# Shaping a minibinder against RimM

This site on the bacterial ribosome maturation factor RimM posed a mixed chemical problem. Hydrophobic side chains on its strands offered a surface to cover, while acidic residues on the surrounding loops and helices needed water or polar partners. The starting design, a 69-residue minibinder, met it mainly with two helices.

Target sequence: MKIADCFYLGYSSKIIGNRGELAFKLDVDSPSSYEGLDAVFIRIHKNDDTLVPFFLSQSKLQQKGILRVTVEGITSQEEAKELVGKELYLPAAALPKLKGDQFYYHEVKGWEVHDERFGKVGTIETVLDYPSQDIFQITVGDKEVLIPILEDTILKVDRENKAIHVQTTEGLIELYLEG

Starting binder: SEEQAQRLRFRFGAAFYERLERGEIPPAFEAEYRRALRDLLRRPSGAELRDYLRRDYPGMTAMLDELAQ

Computed backbone of the complex, before any changes:
Amino acid sequence: MKIADCFYLGYSSKIIGNRGELAFKLDVDSPSSYEGLDAVFIRIHKNDDTLVPFFLSQSKLQQKGILRVTVEGITSQEEAKELVGKELYLPAAALPKLKGDQFYYHEVKGWEVHDERFGKVGTIETVLDYPSQDIFQITVGDKEVLIPILEDTILKVDRENKAIHVQTTEGLIELYLEG
Amino acid sequence: SEEQAQRLRFRFGAAFYERLERGEIPPAFEAEYRRALRDLLRRPSGAELRDYLRRDYPGMTAMLDELAQ
């Protein structure tokens, strides 16, 4: 399994207890979706994009973003040390599917944005994650449009056509494109 | 280390086969696990992994031959 076919789940942060349990620090939008995870792909060498899969005999969410796991075949702290600090991945197909107007921020990279008044805006480069608000960073040729994601910004998530329909403050999009 | 990585690869191959024999691999993930094993077998270290699995898990031989193609 290559990294290119997977998404980043997080990393193995530390050993828990004396039986080789590990704390997985998840870096994903919905950590609770991964409770009961039965396998994970681990990057053993930083210079290697070939991942080694591991079966999990137990995985439970301990607190937000921390998954306590038992790796099948690892029963001691000495064995578990080999996995501490390693990056964790899952196949892209294993990503929990969302429905309706909910979406993962990485899911919408490369999608088109259509504004109710302006029409076609451009392509999502990424979603910027700020403490006060999240922002669509949209590429239009060599220009950039930043659309804040507020409570009423998103009108429709069109997964079939890979498009997000928004409503924005009048003149906002024109400001980025004209100036 | 490479020695540590190889021990972990052995553990996966063994665990995968044991689960497969018990019918404990969800059908939705079997293809992904077979692909993972194939990728490991195609590495420079894959010859040793194949020899280990054939020796200790001779029931894998047909699968290992298929995946090596």
């Amino acid at each position: 399994m290559k990294i290119a076919d997977c998404f980043y789940l997080g990393y193995s942060s530390k050993i828990i207890g004396n039986r080789g349990e590990l704390a997985f620090k998840l870096d994903v939008d919905s950590p609770s979706s991964y409770e009961g995870l039965d396998a994970v792909f681990i990057r053993i060498h930083k210079n290697d994009d070939t991942l080694v899969p591991f079966f999990l005999s137990q995985s439970k969410l301990q607190q937000k973003g921390i998954l306590r796991v038992t790796v099948e075949g690892i029963t001691s702290q000495e064995e578990a040390k080999e996995l501490v600090g390693k990056e964790l991945y899952l196949p892209a197909a294993a990503l929990p599917k969302l429905k309706g107007d909910q979406f993962y921020y990485h899911e919408v990279k490369g999608w088109e944005v259509h504004d109710e008044r302006f029409g076609k805006v451009g392509t999502i480069e990424t979603v910027l994650d700020y403490p006060s608000q999240d922002i669509f960073q949209i590429t239009v040729g060599d220009k950039e449009v930043l659309i804040p994601i507020l409570e009423d910004t998103i009108l429709k998530v069109d997964r079939e056509n890979k498009a997000i329909h928004v409503q924005t403050t009048e003149g906002l999009i024109e400001l980025y494109l004209e100036g | 280390s490479e020695e540590q990585a190889q021990r972990l690869r052995f553990r996966f191959g063994a665990a995968f086969y044991e689960r497969l024999e018990r019918g404990e691999i969800p059908p939705a993930f079997e293809a992904e696990y077979r692909r993972a094993l194939r990728d490991l077998l195609r590495r420079p270290s894959g010859a040793e992994l194949r020899d280990y699995l054939r020796r200790d898990y001779p029931g894998m031989t047909a699968m290992l031959d298929e995946l090596a193609q």

All structures here were computed, and every outcome reflects a prediction about the interface rather than a measured affinity. Each step mutated the incumbent, the best design so far, and was compared with it. All mutations were in the binder.

## Step 1: A31P

The predicted effect of A31P was negative. The binder's A31, in helix 2, had no stable contact with RimM, yet the variant could not be docked reliably. Proline may have strained the helix in this sequence.

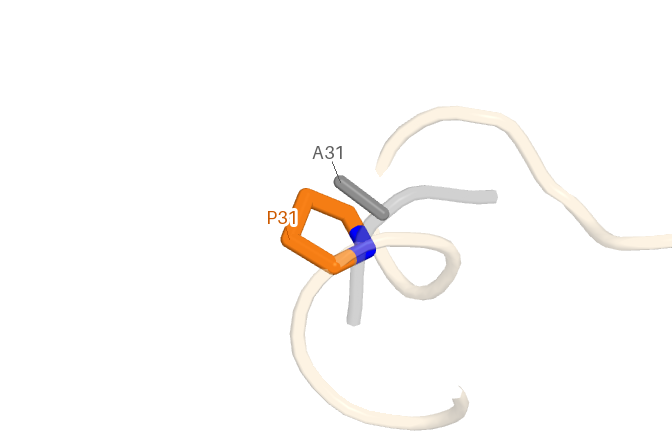
A31P, with no target residue near enough to draw; close-ups show old side chains in gray, new ones in orange and target residues in blue. Throughout, dashed lines are the polar contacts of just the one model drawn; the text follows the consensus of the predictions, so the two can differ.

## Step 2: R35E

R35E had a neutral predicted effect and was not kept. In helix 2, arginine had packed against and formed a salt bridge with the target's D5, whereas glutamate only grazed the target's M1. Other contacts shifted both ways, and a new bridge from the binder's R22 to RimM's E72 may have offset the loss.

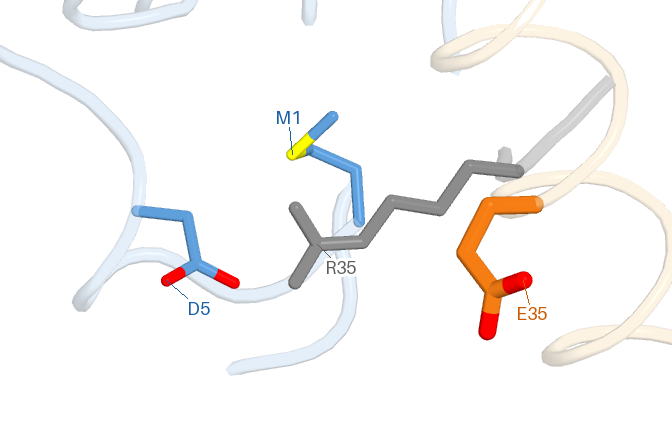
R35E beside the target's M1 and D5.

## Step 3: R7Q+R11E+P26V

Together, R7Q+R11E+P26V had a negative predicted effect. On helix 1, R7 had paired with RimM's E82, and R11 with its E79 and G73 backbone; the binder's loop residue P26 only brushed RimM's D38. The variant's placement was uncertain. Replacing two cations with a neutral and an acidic residue plausibly suited this acidic edge poorly, though no mutation was tested alone.

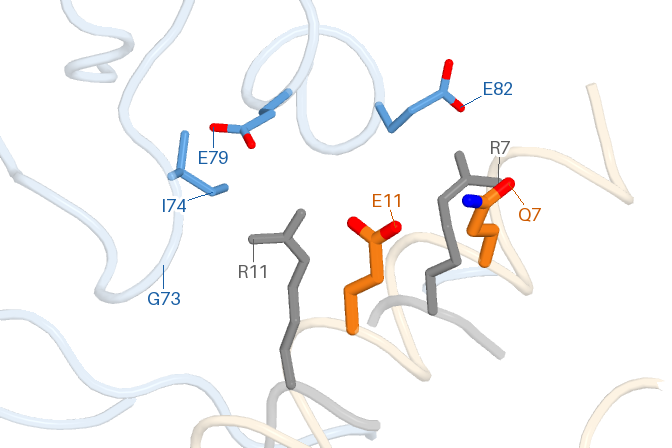
R11E and R7Q near the target's G73, I74, E79 and E82.

## Step 4: R19H

For R19H, the predicted effect was negative. This helix 1 arginine had lain against the target's F55 and formed a salt bridge with its E72. Histidine, shorter and mostly uncharged, probably could not do both jobs, and no dependable complex emerged.

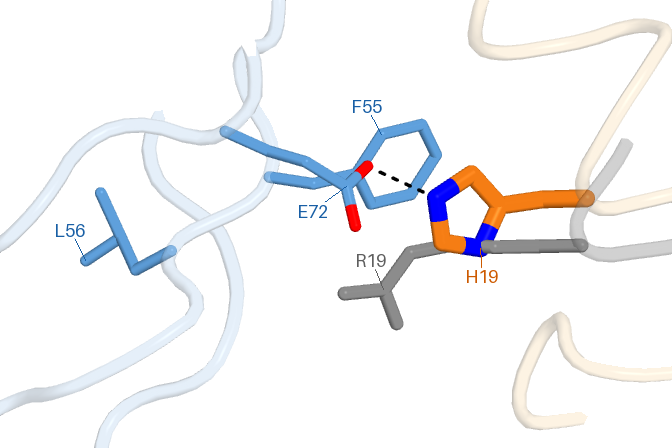
R19H with the target's F55, L56 and E72.

## Step 5: E2Y+R9K+D39N

The prediction for E2Y+R9K+D39N was negative. In helix 1, E2 had hydrogen-bonded to RimM's H45 and R9 had rested on its V52. In helix 2, D39 had hydrogen-bonded to the backbone of RimM's M1, where a carboxylate could suit the amino terminus. The variant lacked a trustworthy pose, and no single cause could be assigned.

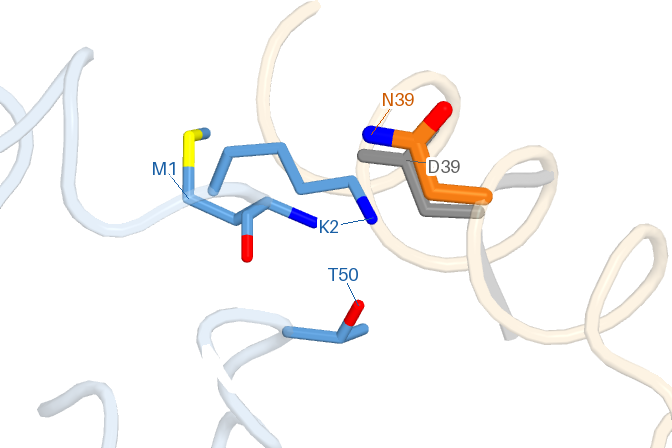
D39N, laid onto the earlier design's pose, near the target's M1, K2 and T50.

## Step 6: F12L

F12L was negative in its predicted effect. From helix 1, the phenylalanine had covered the target's P53 and F55. Leucine kept the hydrophobicity but gave no convincing binding mode, suggesting that the ring's size and flat face mattered.

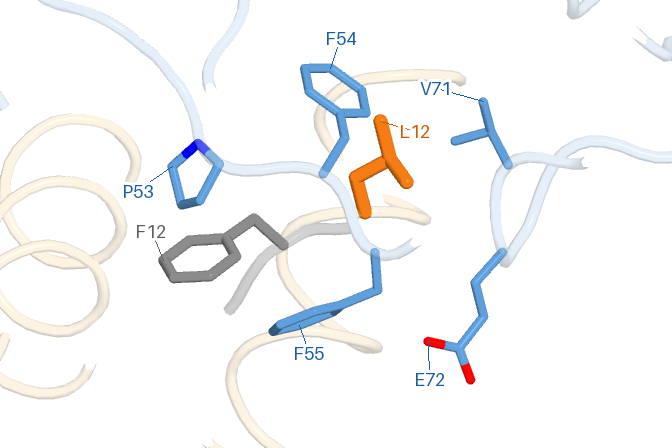
F12L against the target's P53, F54, F55, V71 and E72.

## Step 7: E2Q+I25M+Y33V

Combining E2Q+I25M+Y33V produced a negative predicted effect. Besides altering E2's bond to RimM's H45, it changed two neighbors of RimM's F55: I25 in the loop and Y33 in helix 2. The tyrosine had also covered the target's A39 and F41, a span valine would struggle to fill. That was a plausible but unisolated cause of the uncertain docking.

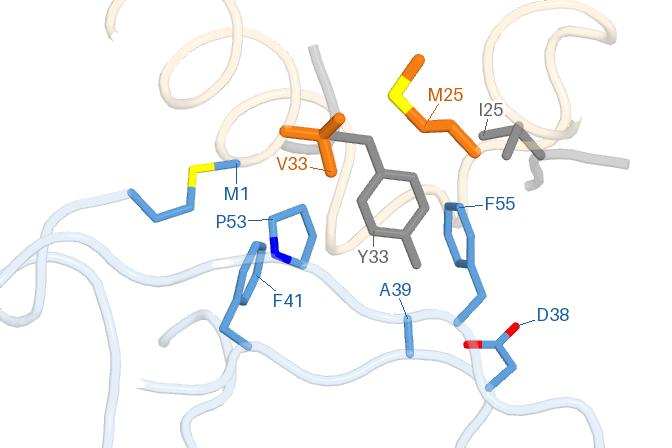
Y33V and I25M near the target's D38, A39, F41, P53 and F55.

## Step 8: Q4D+R22F+L40A

A negative predicted effect followed Q4D+R22F+L40A. Q4, in helix 1, had packed on and hydrogen-bonded to the target's E82. The binder's R22 (helix 1) had only skimmed RimM's E72, and L40 (helix 2) its T50–P53 stretch. No reliable arrangement was found. Aspartate might have repelled E82, but the other mutations could also have contributed.

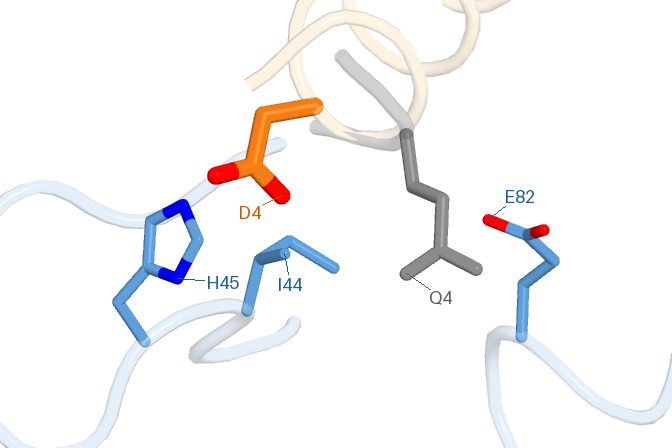
Q4D, laid onto the earlier design's pose, near the target's I44, H45 and E82.

## Step 9: R35Y

With R35Y, the predicted effect was negative. Tyrosine removed helix 2's salt bridge to the target's D5, and the modelled complex became unreliable. Since glutamate had been tolerated here, the lost bridge was an insufficient explanation; the rigid ring may have fitted poorly.

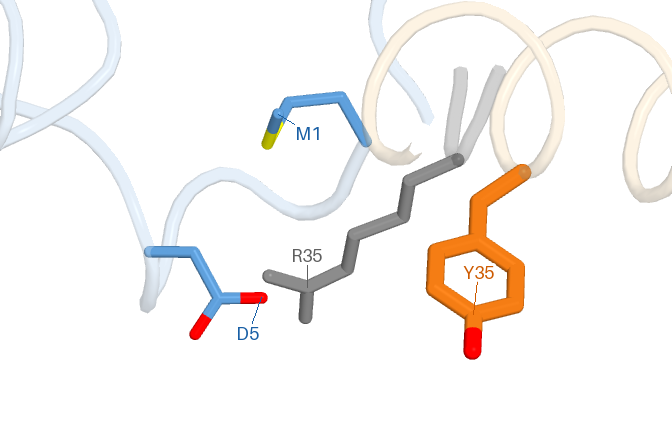
R35Y beside the target's M1 and D5.

## Step 10: Q4N

Q4N gave a negative predicted effect, with no secure placement on RimM. Asparagine retained the amide but was one methylene shorter, so it may have failed to reach the target's E82 from helix 1. The aspartate tried earlier was equally short.

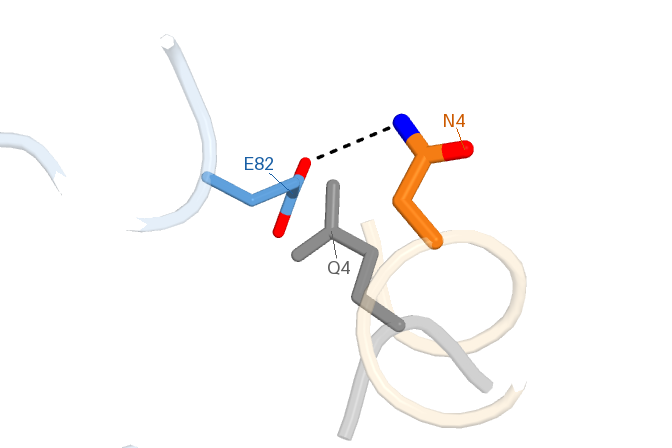
Q4N near the target's E82.

## Step 11: R43N

The predicted effect was negative for R43N. From the loop after helix 2, arginine had formed a salt bridge with RimM's D48 and both packed on and hydrogen-bonded to its T50. Asparagine offered neither that charge nor that reach, which may explain why the docking became doubtful.

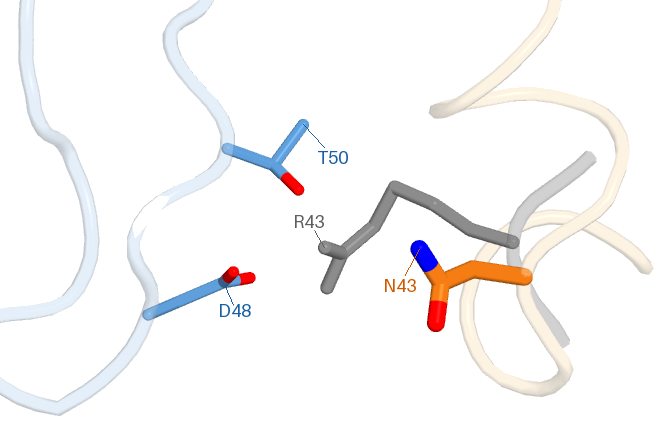
R43N near the target's D48 and T50.

## Step 12: L8Y+E32F+M63F

L8Y+E32F+M63F had a positive predicted effect and became the incumbent. In helix 1, L8 had packed on the target's F54; tyrosine added I44 and L83 and hydrogen-bonded to E82. In helix 2, E32 had lain on RimM's M1 and P91; phenylalanine extended this to A93 and A94. The binder's position 63, in helix 4, had no lasting target contact either way.

Elsewhere, the binder's A28 gained contact with RimM's K97, while its A36 lost RimM's F41. Broader hydrophobic coverage was a reasonable explanation, but credit belonged to the set.

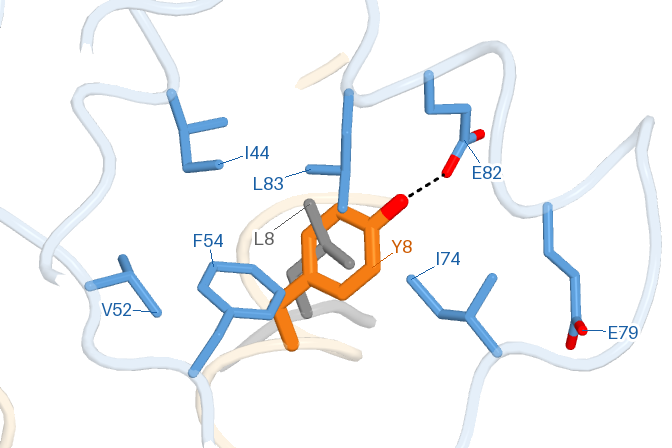
L8Y among the target's I44, V52, F54, I74, E79, E82 and L83.

## Step 13: A36L

On this new incumbent, A36L had a strongly negative predicted effect. The helix 2 alanine had sat against the target's P53. Leucine probably crowded that close approach, and the variant found no credible fit.

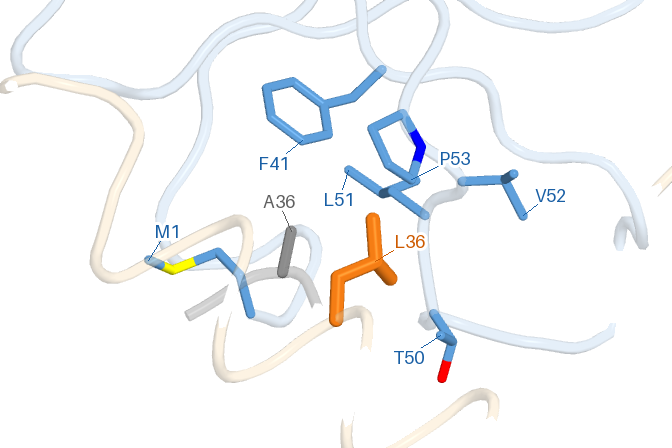
A36L near the target's M1, F41, T50, V52 and P53.

## Step 14: F29M

The predicted effect of F29M was strongly positive, and it was carried forward. In the incumbent, this helix 2 phenylalanine had packed on RimM's L98; methionine made no persistent target contact. The binder also lost A28's contact with K97, F32's with A94 and R7's salt bridge to E82. These losses did not explain the gain. A flexible side chain may have let helix 2 settle better.

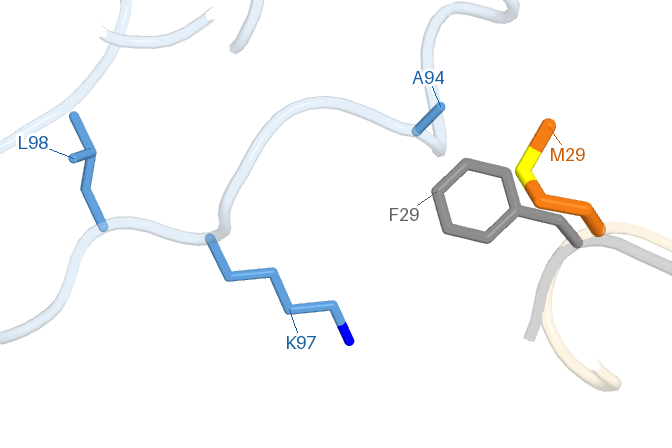
F29M near the target's A94, K97 and L98.

## Step 15: F12R

F12R proved strongly negative in the prediction. It exchanged the helix 1 ring covering the target's P53 and F55 for a charged group, and no well-defined complex resulted. Together with F12L, this suggested a need for a large, flat, nonpolar side chain.

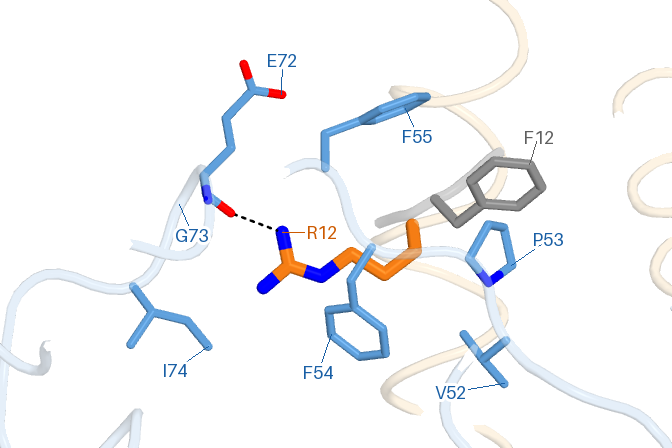
F12R near the target's P53, F54, F55, E72 and G73.

## Step 16: R35E

Tried on the current incumbent, R35E had a positive predicted effect and was kept. Both side chains packed on RimM's M1, but glutamate replaced the salt bridge to its D5 with a nearby like charge. Elsewhere in the binder, R7 regained its bridge to E82 and F32 its contact with A94, while Y8 lost I44. The local chemistry did not explain the improvement, and the contrast with step 2 suggested dependence on the surrounding sequence.

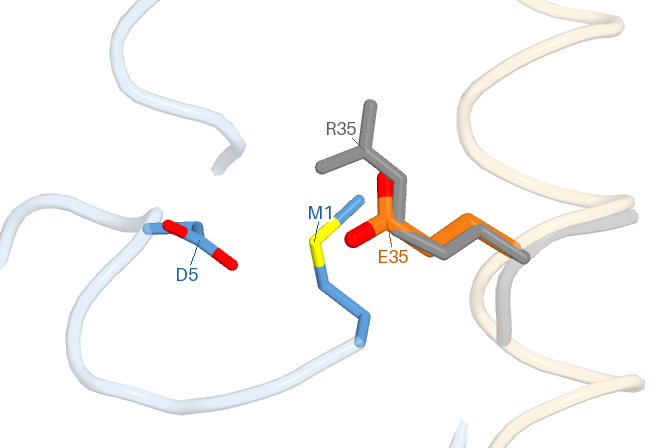
R35E with the target's M1 and D5.

## Step 17: P26N+A31P+S45G

The predicted effect of P26N+A31P+S45G was neutral, so the incumbent stayed. The loop proline's faint contact with RimM's D38 disappeared, and binder positions 31 (helix 2) and 45 (helix 3) had no regular target partner before or after. The binder's R11 gained a salt bridge to E79, while its A5 lost contact with H45. Unlike in step 1, proline at 31 was tolerated, perhaps owing to the accompanying or intervening mutations.

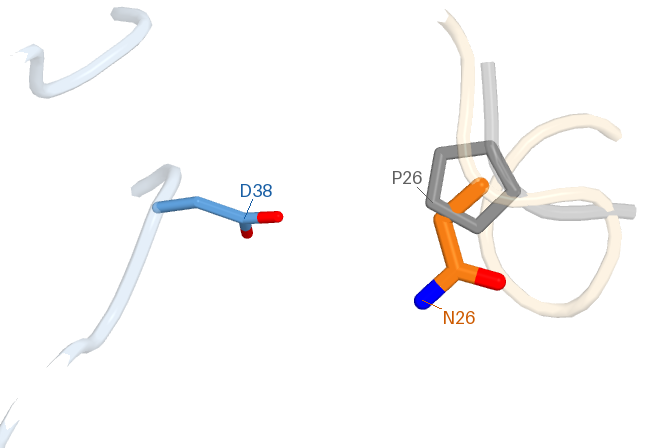
P26N near the target's D38.

## The final design

The overall best came from step 16 and carried L8Y+F29M+E32F+R35E+M63F. Its interface was modelled with confidence, and the predicted effect relative to the start was strongly positive.

Final binder: SEEQAQRYRFRFGAAFYERLERGEIPPAMEAFYREALRDLLRRPSGAELRDYLRRDYPGMTAFLDELAQ

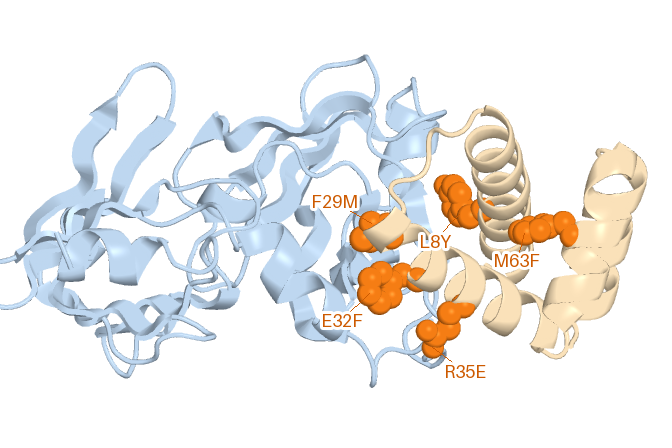
The final complex, with RimM in pale blue, the binder in pale orange and side chains that differ from the start as orange spheres.

## What RimM wanted from a binder

The predictions favored a hydrophobic center over the target's F41, P53 and F55, supplied by the binder's F12, A15, F16, I25 and Y33, with a small residue at 36. They also favored a set of mutations that extended this coverage, with Y8 on RimM's F54 and L83 and F32 on its M1, P91, A93 and A94.

Around that center, they favored long polar side chains facing the target's acids: Q4 and R7 toward E82, R19 toward E72 and R43 toward D48. Methionine at 29 and, in the later background, glutamate at 35 were preferred for reasons the contacts left unclear.

The predictions argued against leucine or arginine at 12, bulk at 36, tyrosine at 35 and shorter side chains at 4, 19 or 43.